# Designing a minibinder for a PilZ domain surface

The target is a PilZ domain-containing protein from unclassified Candidatus Rokubacteria, and the chain used here may be only one domain of it. PilZ domains are best known as sensors of the bacterial messenger cyclic di-GMP. All structures and outcomes here are computed, not measured: the effect of each sequence change is inferred from how a structure prediction model rates the interface.

Target sequence: MEEKRKHPRARVYWDVTVWKVSVEDETGTQWDGETVDLSPGGVKVRFAGTLEPGTQVTLIFAPPDGGPIISARASVVRRDARGHSFAFAALSYADYVRLQKMVKART

Starting binder, 91 residues: DDEEEEEADRRSRRSRRRYADLEHAFPIIQEIFKEARKKGPGNPGKIEVLKEIIKELESMAKRTSDPNEKQVLENMAEDVEDLLRKVEARQ

Predicted starting complex, target first:
Amino acid sequence: MEEKRKHPRARVYWDVTVWKVSVEDETGTQWDGETVDLSPGGVKVRFAGTLEPGTQVTLIFAPPDGGPIISARASVVRRDARGHSFAFAALSYADYVRLQKMVKART
Amino acid sequence: DDEEEEEADRRSRRSRRRYADLEHAFPIIQEIFKEARKKGPGNPGKIEVLKEIIKELESMAKRTSDPNEKQVLENMAEDVEDLLRKVEARQ
Repeated sequence: MEEKRKHPRARVYWDVTVWKVSVEDETGTQWDGETVDLSPGGVKVRFAGTLEPGTQVTLIFAPPDGGPIISARASVVRRDARGHSFAFAALSYADYVRLQKMVKART
Repeated sequence: DDEEEEEADRRSRRSRRRYADLEHAFPIIQEIFKEARKKGPGNPGKIEVLKEIIKELESMAKRTSDPNEKQVLENMAEDVEDLLRKVEARQ
């Protein structure tokens, strides 16, 4: 079965903050990053950190459409030369629909 | 590249205007976390730093009128509260 609606991806370059709280380090860390691509299910982000797969973060987007901030809980799926791929773990229905529309408009 | 720099500058200025409270808060919180990182694991001074971060995030959230920015600050405060509880449980 082909997945046509769940994984449209837009190559967009939006500002994103990666927010991680680490029990191991007993601290929080923030990185300023940029999206590489974006879909309603996930995002690839370029930033100056190195996170292991399974690491949980919060991604905070300032979409250029001028609408509300999107705050999403996400986990690292993998890292490659272009950045970290994150899968969204918690995303409001309103934000999901909004991302879907923005991705579709830019594909 | 002058065109890329100008476009980035325009984008950055627009972003700051729309999310000014978060853009102001992030560097402050980051500086406080830098102090926590200096103290090493298990240092009781980290607990004081984490409490200060929570207080600062909650104070910023109270002063923030945009409900989306307020919610982000409140969620960050909750994340640090969860961290604090786990750090305290290690003692």

What does the site look like? It is mostly a strand surface, with target residues Asp15 to Val21, Glu26 to Asp32, Gln56 to Ala62 and Ser71 to Arg73, edged by loops at Val23 to Asp25 and Gly67 to Ile69. Greasy side chains such as Trp19, Val21 and Ile60 sit among charged ones such as Glu26 and Arg73. The starting binder covers it mainly with helix 2, helix 4 and the loop before helix 2.

## Helix 2 and the far end of helix 4

What happens when two greasy contacts are reshaped together, by F26L and L83Y? In the starting binder, Phe26 on helix 2 packs on the target's Thr17, Gln30 and Ile60, while Leu83 on helix 4 packs on Val21, Val23, Glu26 and Thr27.

Result: The mutant ranks far worse, so the start remains the running best. The pose shifts; Leu26 now meets Trp19 and Gln30, and Tyr83 packs on Val23, Glu24 and Glu26 with a hydrogen bond to Glu26. Leucine lacks phenylalanine's flat ring, which may matter, but the two mutations cannot be separated.

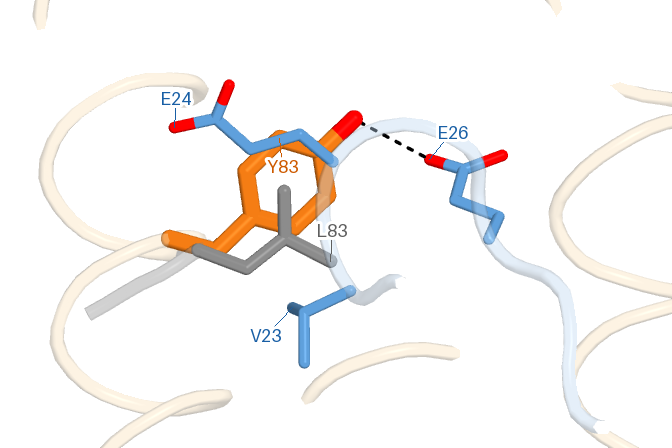
L83Y, with the old side chain in gray, the new one in orange and the target's Val23, Glu24 and Glu26 in blue. The close-ups each come from a single predicted structure, whose polar contacts are dashed; the text follows the consensus of the predictions, so the two can differ.

Can helix 4 give up a charge at its end? This mutant combines R11G, P41V and R90L. Arg11 has no steady contact and Pro41 only grazes the target's Glu26, but Arg90 forms a salt bridge with Glu26 and hydrogen-bonds to the backbone of Val23.

Result: The modelled interface is essentially unchanged, and the running best stays. Leu90 makes only slight contact with Val23, while Val41 packs on Asp25 and Glu26. Perhaps the new apolar contact offsets the lost charge pairing, though the mutant cannot show this.

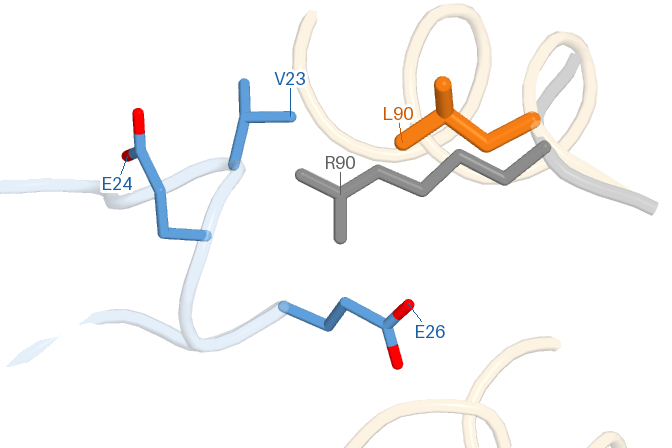
R90L beside the target's Val23, Glu24 and Glu26.

## The loop before helix 2 and the middle of helix 4

What if three positions spread across the interface change at once, through R16Y, N68H and D79Q? Arg16, in the loop, has no steady contact. On helix 4, Asn68 packs on the target's Pro68 and Asp79 hydrogen-bonds to Trp19.

Result: The modelled interface improves by a large margin, and all three mutations enter the running best. Tyr16 packs on Thr17 and Ile60, and His68 keeps Pro68. Gln79 hydrogen-bonds to Thr58 and to the backbone of Trp19 and Val21, and packs on Trp19 and Val57. A neutral amide can both donate and accept hydrogen bonds, which may suit exposed strand backbone, but the credit remains shared.

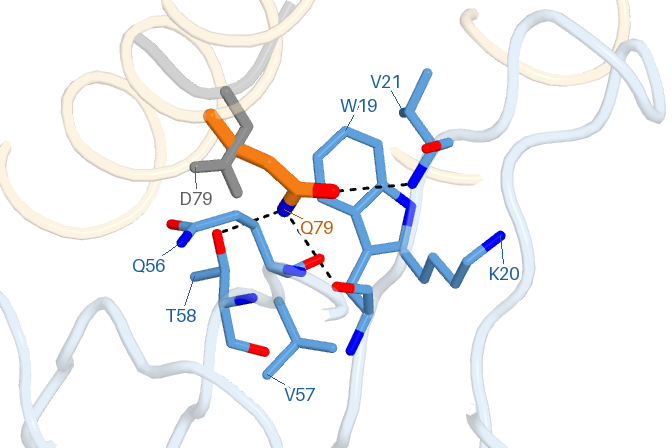
D79Q, with the target's Trp19, Lys20, Val21, Gln56, Val57 and Thr58.

Does the charge at position 78 matter? The next mutant carries S12N and E78R. Ser12 has no steady contact, and Glu78 on helix 4 packs on the target's Arg73.

Result: This pair is computed to be strongly unfavorable, and the running best is kept. Asn12 only grazes Pro64, Arg78 finds no steady contact, and the pose shifts. Placing a positive side chain near positive Arg73 is a likely cause.

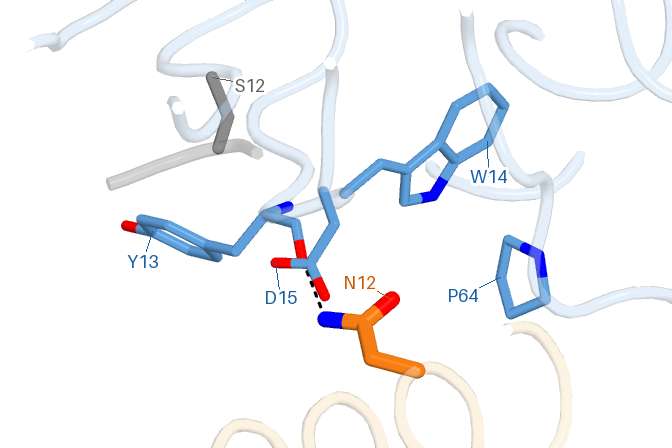
S12N near the target's Tyr13, Trp14, Asp15 and Pro64.

How much does side-chain length count in L22V and N75Q? Leu22 on helix 2 packs on the target's Ile60; Asn75 on helix 4 hydrogen-bonds to Ser71 and packs on Arg73.

Result: The mutant ranks about level with the running best, which stays. Val22 touches Ile60 only lightly, and Gln75 keeps the bond to Ser71 but not the packing on Arg73. Both swaps preserve the general character of the side chain, which may explain the small effect.

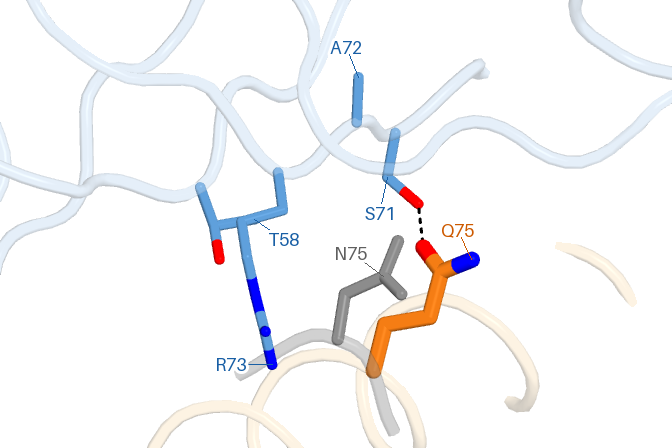
N75Q near the target's Thr58, Ser71, Ala72 and Arg73.

## The start of helix 2 and its greasy face

What do R18P and F33Y do together? Arg18, in the loop, hydrogen-bonds to the backbone of the target's Gly66. Phe33 on helix 2 packs on Val21, Glu26, Thr27 and Gly28.

Result: The modelled interface deteriorates badly, and the running best is unchanged. Pro18 has no steady contact, and Tyr33 bonds to the backbone of Asp25 but no longer packs on Val21 or Gly28. Tyrosine's polar hydroxyl may be a poor match for that greasy contact, although R18P could be equally to blame.

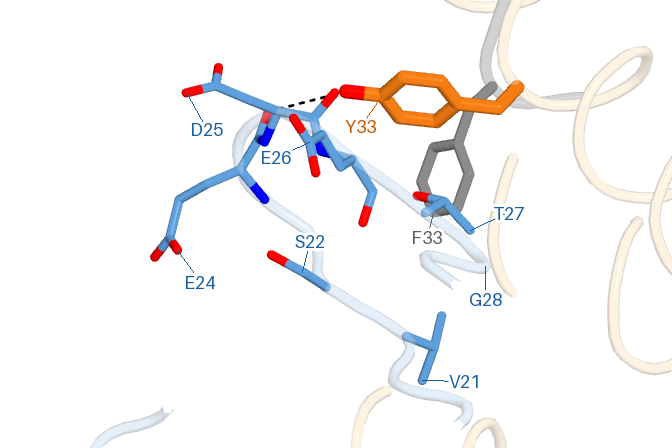
F33Y with the target's Val21, Ser22, Glu24, Asp25, Glu26, Thr27 and Gly28.

Could a charged side chain serve at position 33? Here F33R comes with R37M and H68I. Phe33 has the contacts just described, Arg37 packs on the target's Glu26, and His68 packs on Pro68.

Result: The mutant ranks worse, and the running best stays. Arg33 bonds to the backbone of Ser22, Asp25 and Thr27, Met37 still packs on Glu26, and Ile68 adds Ile69 to Pro68. The new hydrogen bonds evidently do not make up for the whole change; losing an apolar ring at 33 is one plausible reason.

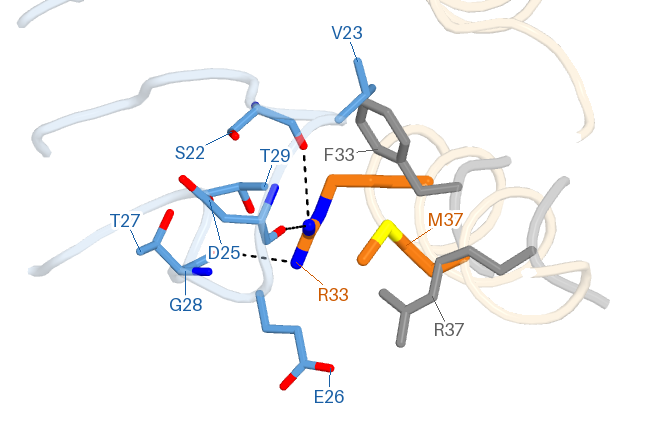
F33R and R37M with target residues from Ser22 to Thr29.

## Helix 3 and its neighbors on helix 4

Are small contacts and small size changes harmless? The test is L57N with D82E. Leu57 on helix 3 only brushes the target's Trp19, while Asp82 on helix 4 forms a salt bridge with Arg73.

Result: The combination is computed to be highly unfavorable, so nothing is carried forward. Neither Asn57 nor Glu82 has a steady contact, and the pose shifts. Glutamate keeps the negative charge but is longer, and may not fit where aspartate did; L57N also swaps a greasy side chain for a polar one.

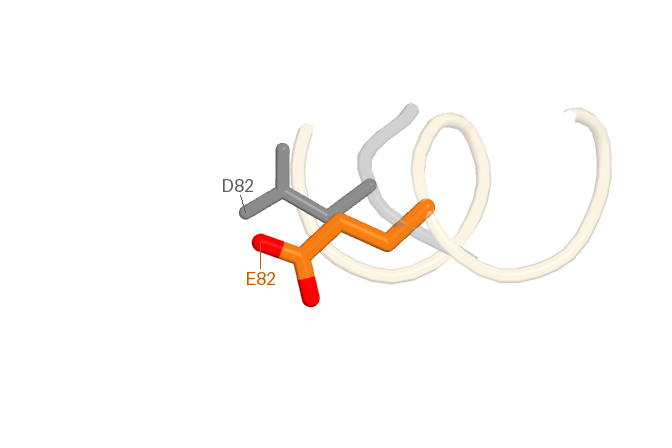
D82E on helix 4, with no target residue close enough to be drawn.

Does position 46 need its positive charge? L22V returns, now with K46Q. Leu22 packs on the target's Ile60, and Lys46 on helix 3 packs on Val23.

Result: No clear change appears, and the running best holds. Val22 again touches Ile60 lightly, while Gln46 still packs on Val23. A neutral side chain that keeps this packing seems acceptable.

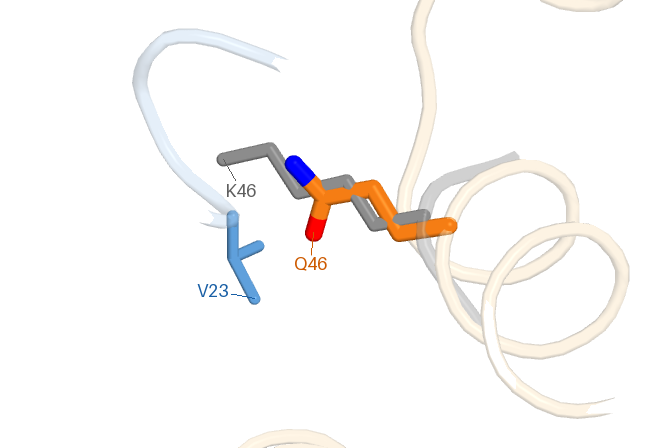
K46Q beside the target's Val23.

And if position 46 turns negative? K46E is paired with V80L. Lys46 packs on the target's Val23, and Val80 on helix 4 packs on Trp19 and Val21.

Result: The mutant ranks far worse, leaving the running best in place. Glu46 loses its steady contact, whereas Leu80 keeps both of its partners. Repulsion from the target's nearby Glu24 and Glu26 is a reasonable suspicion, though V80L is not cleared.

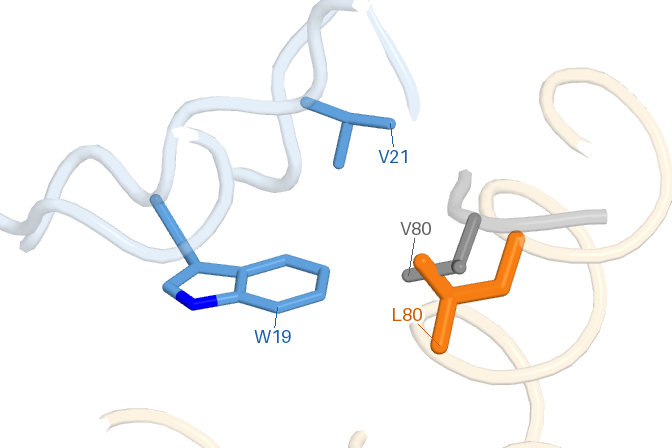
V80L against the target's Trp19 and Val21.

## The loop beside the target's Gly66 to Ile69

What is a tyrosine hydroxyl worth here? The mutations are Y19F and R37H. Tyr19 packs on the target's Ile69 and hydrogen-bonds to its backbone; Arg37 packs on Glu26.

Result: The modelled interface deteriorates, and the running best remains. Phe19 packs on Ile60, Ala62 and Ile69 but cannot make the hydroxyl's bond, while His37 gains a hydrogen bond to Glu26. The lost hydroxyl is a likely cost, not a proven one.

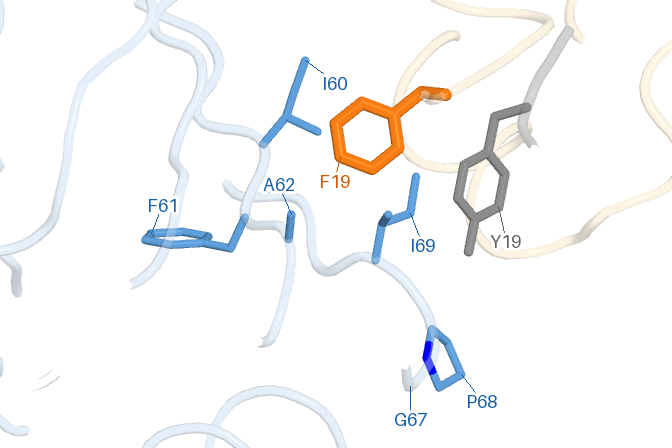
Y19F near the target's Ile60, Phe61, Ala62, Gly67, Pro68 and Ile69.

What if Arg18 becomes the smallest residue? D9S joins R18G. Asp9 has no steady contact, and Arg18 hydrogen-bonds to the backbone of the target's Gly66.

Result: This mutant ranks better, and both mutations join the running best. Neither new residue has a steady contact. Instead, neighboring Ser15 gains hydrogen bonds with Thr17, and Tyr16 packs on Gln30. Glycine's flexibility may let the loop settle closer, but D9S is not ruled out as a contributor.

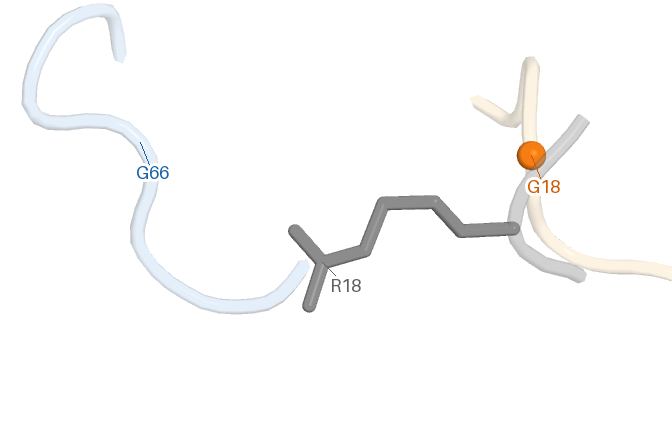
R18G near the target's Gly66.

## Helix 4 over Ser71 and Arg73

Is there room for a large ring at position 75? N75Y arrives with L22I and F33M. Asn75 hydrogen-bonds to the target's Ser71 and packs on Arg73, Leu22 lightly touches Ile69, and Phe33 packs on Val21, Glu26, Thr27 and Gly28.

Result: The prediction barely moves, and the running best stays. Tyr75 packs on Ser71, Ala72, Arg73 and Ala90 and bonds to the backbone of Ser92. Met33 still packs on Val21, so a flexible apolar side chain may partly stand in for phenylalanine.

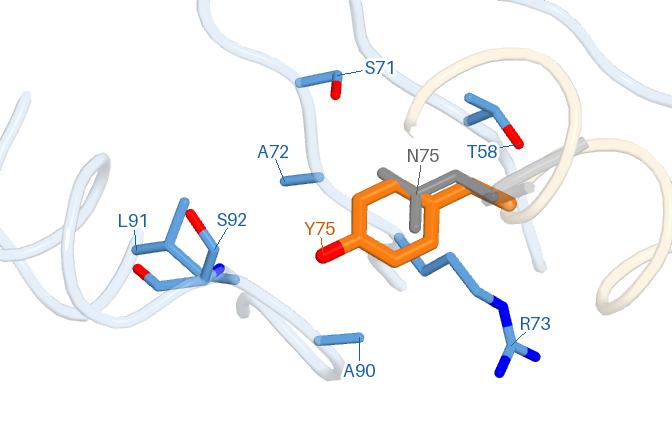
N75Y with the target's Thr58, Ser71, Ala72, Arg73, Ala90, Leu91 and Ser92.

Does N75Y behave the same in other company? Now it comes with I29V and A36M. On helix 2, Ile29 grazes the target's Trp19 and Ala36 grazes Glu26; Asn75 has the same contacts as before.

Result: The modelled interface is far worse, and the running best is kept. The pose shifts, Tyr75 packs only on Thr58, Val29 packs on Trp19 and Met36 on Thr27. Since N75Y was tolerated in the previous mutant, the bulkier Met36 is a suspect, but the contacts do not settle it.

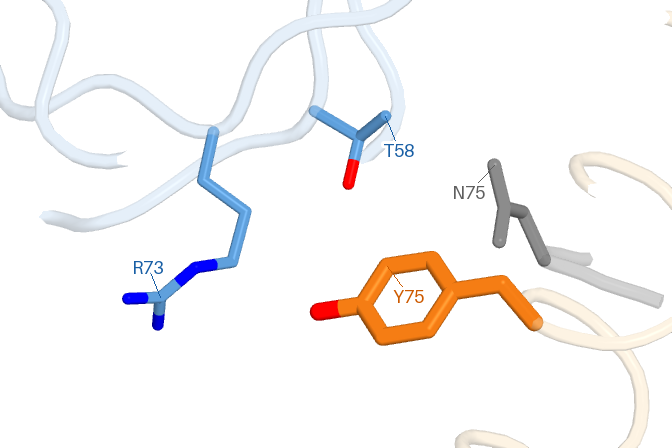
N75Y with the target's Thr58 and Arg73.

Can the three positions changed together earlier take other side chains, in Y16L, H68Y and Q79T? Tyr16 packs on the target's Thr17, Gln30 and Ile60 and hydrogen-bonds to Gln30. His68 packs on Pro68, and Gln79 has its bonds to Thr58 and to the backbone of Trp19 and Val21.

Result: The mutant is computed to be unfavorable, and the running best stands. Leu16 loses Gln30, Tyr68 keeps Pro68, and Thr79 keeps Thr58 but not the backbone bonds. Shorter or less polar side chains at 16 and 79 probably cost hydrogen bonds.

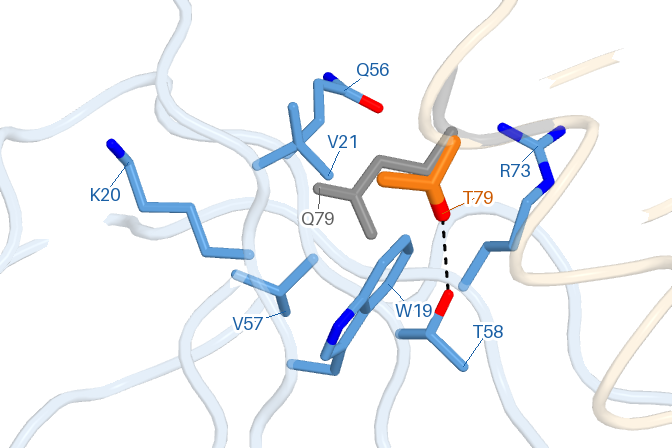
Q79T with the target's Trp19, Lys20, Val21, Gln56, Val57, Thr58 and Arg73.

What happens when E78R returns with F26Y and Q79H? Glu78 packs on and forms a salt bridge with the target's Arg73, Phe26 packs on Trp19 and Ile60, and Gln79 is as before.

Result: The mutant ranks far worse, and the running best is unchanged. Arg78 merely grazes Arg73, Tyr26 moves to Gly28, Thr29 and Gln30, and His79 keeps Thr58 but loses the backbone bonds. Like charges at Arg73 again offer a plausible reason, among three changes.

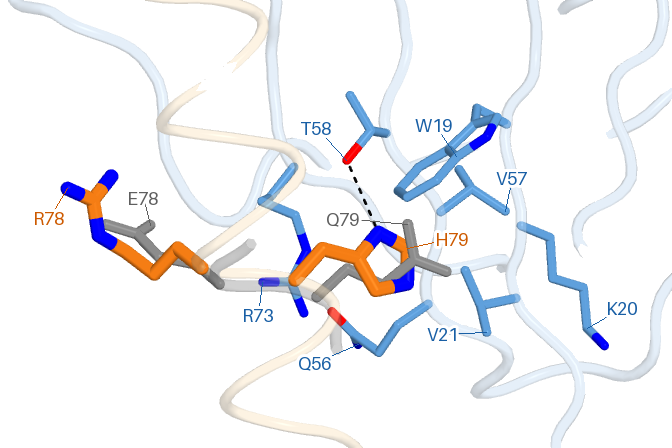
Q79H and E78R with the target's Trp19, Lys20, Val21, Gln56, Val57, Thr58 and Arg73.

## The overall best and what this target wants

Which design leads overall? It is the starting binder with R16Y, N68H, D79Q, D9S and R18G, and it ranks far better than the start.

Final binder: DDEEEEEASRRSRRSYRGYADLEHAFPIIQEIFKEARKKGPGNPGKIEVLKEIIKELESMAKRTSDPHEKQVLENMAEQVEDLLRKVEARQ

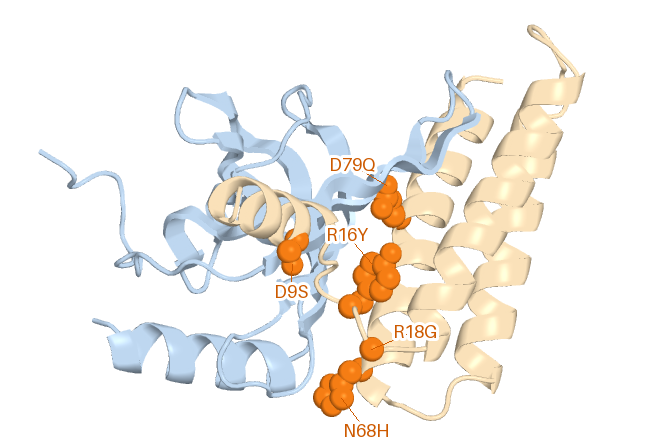
The whole final complex, with the target in pale blue, the binder in pale orange and the side chains that differ from the start as orange spheres.

What do the predictions favor? On helix 2, they favor apolar side chains at 26 and 33, facing the target's Trp19, Ile60 and Val21: phenylalanine at both, with methionine tolerated at 33. Tyrosine or arginine at 33 appears only in losing mutants. In the loop, tyrosines at 16 and 19 combine ring packing with hydrogen bonds, and glycine at 18 accompanies a gain.

On helix 4, glutamine at 79 reaches strand backbone that threonine and histidine do not. Negative charge at 78 and 82 suits the target's Arg73, and arginine at 78 is best avoided. Position 75 is more forgiving. Near Glu24 and Glu26, position 46 accepts lysine or glutamine, but glutamate is a risk. Most of these mutations were tested in company, so they are leads to test singly, not settled rules.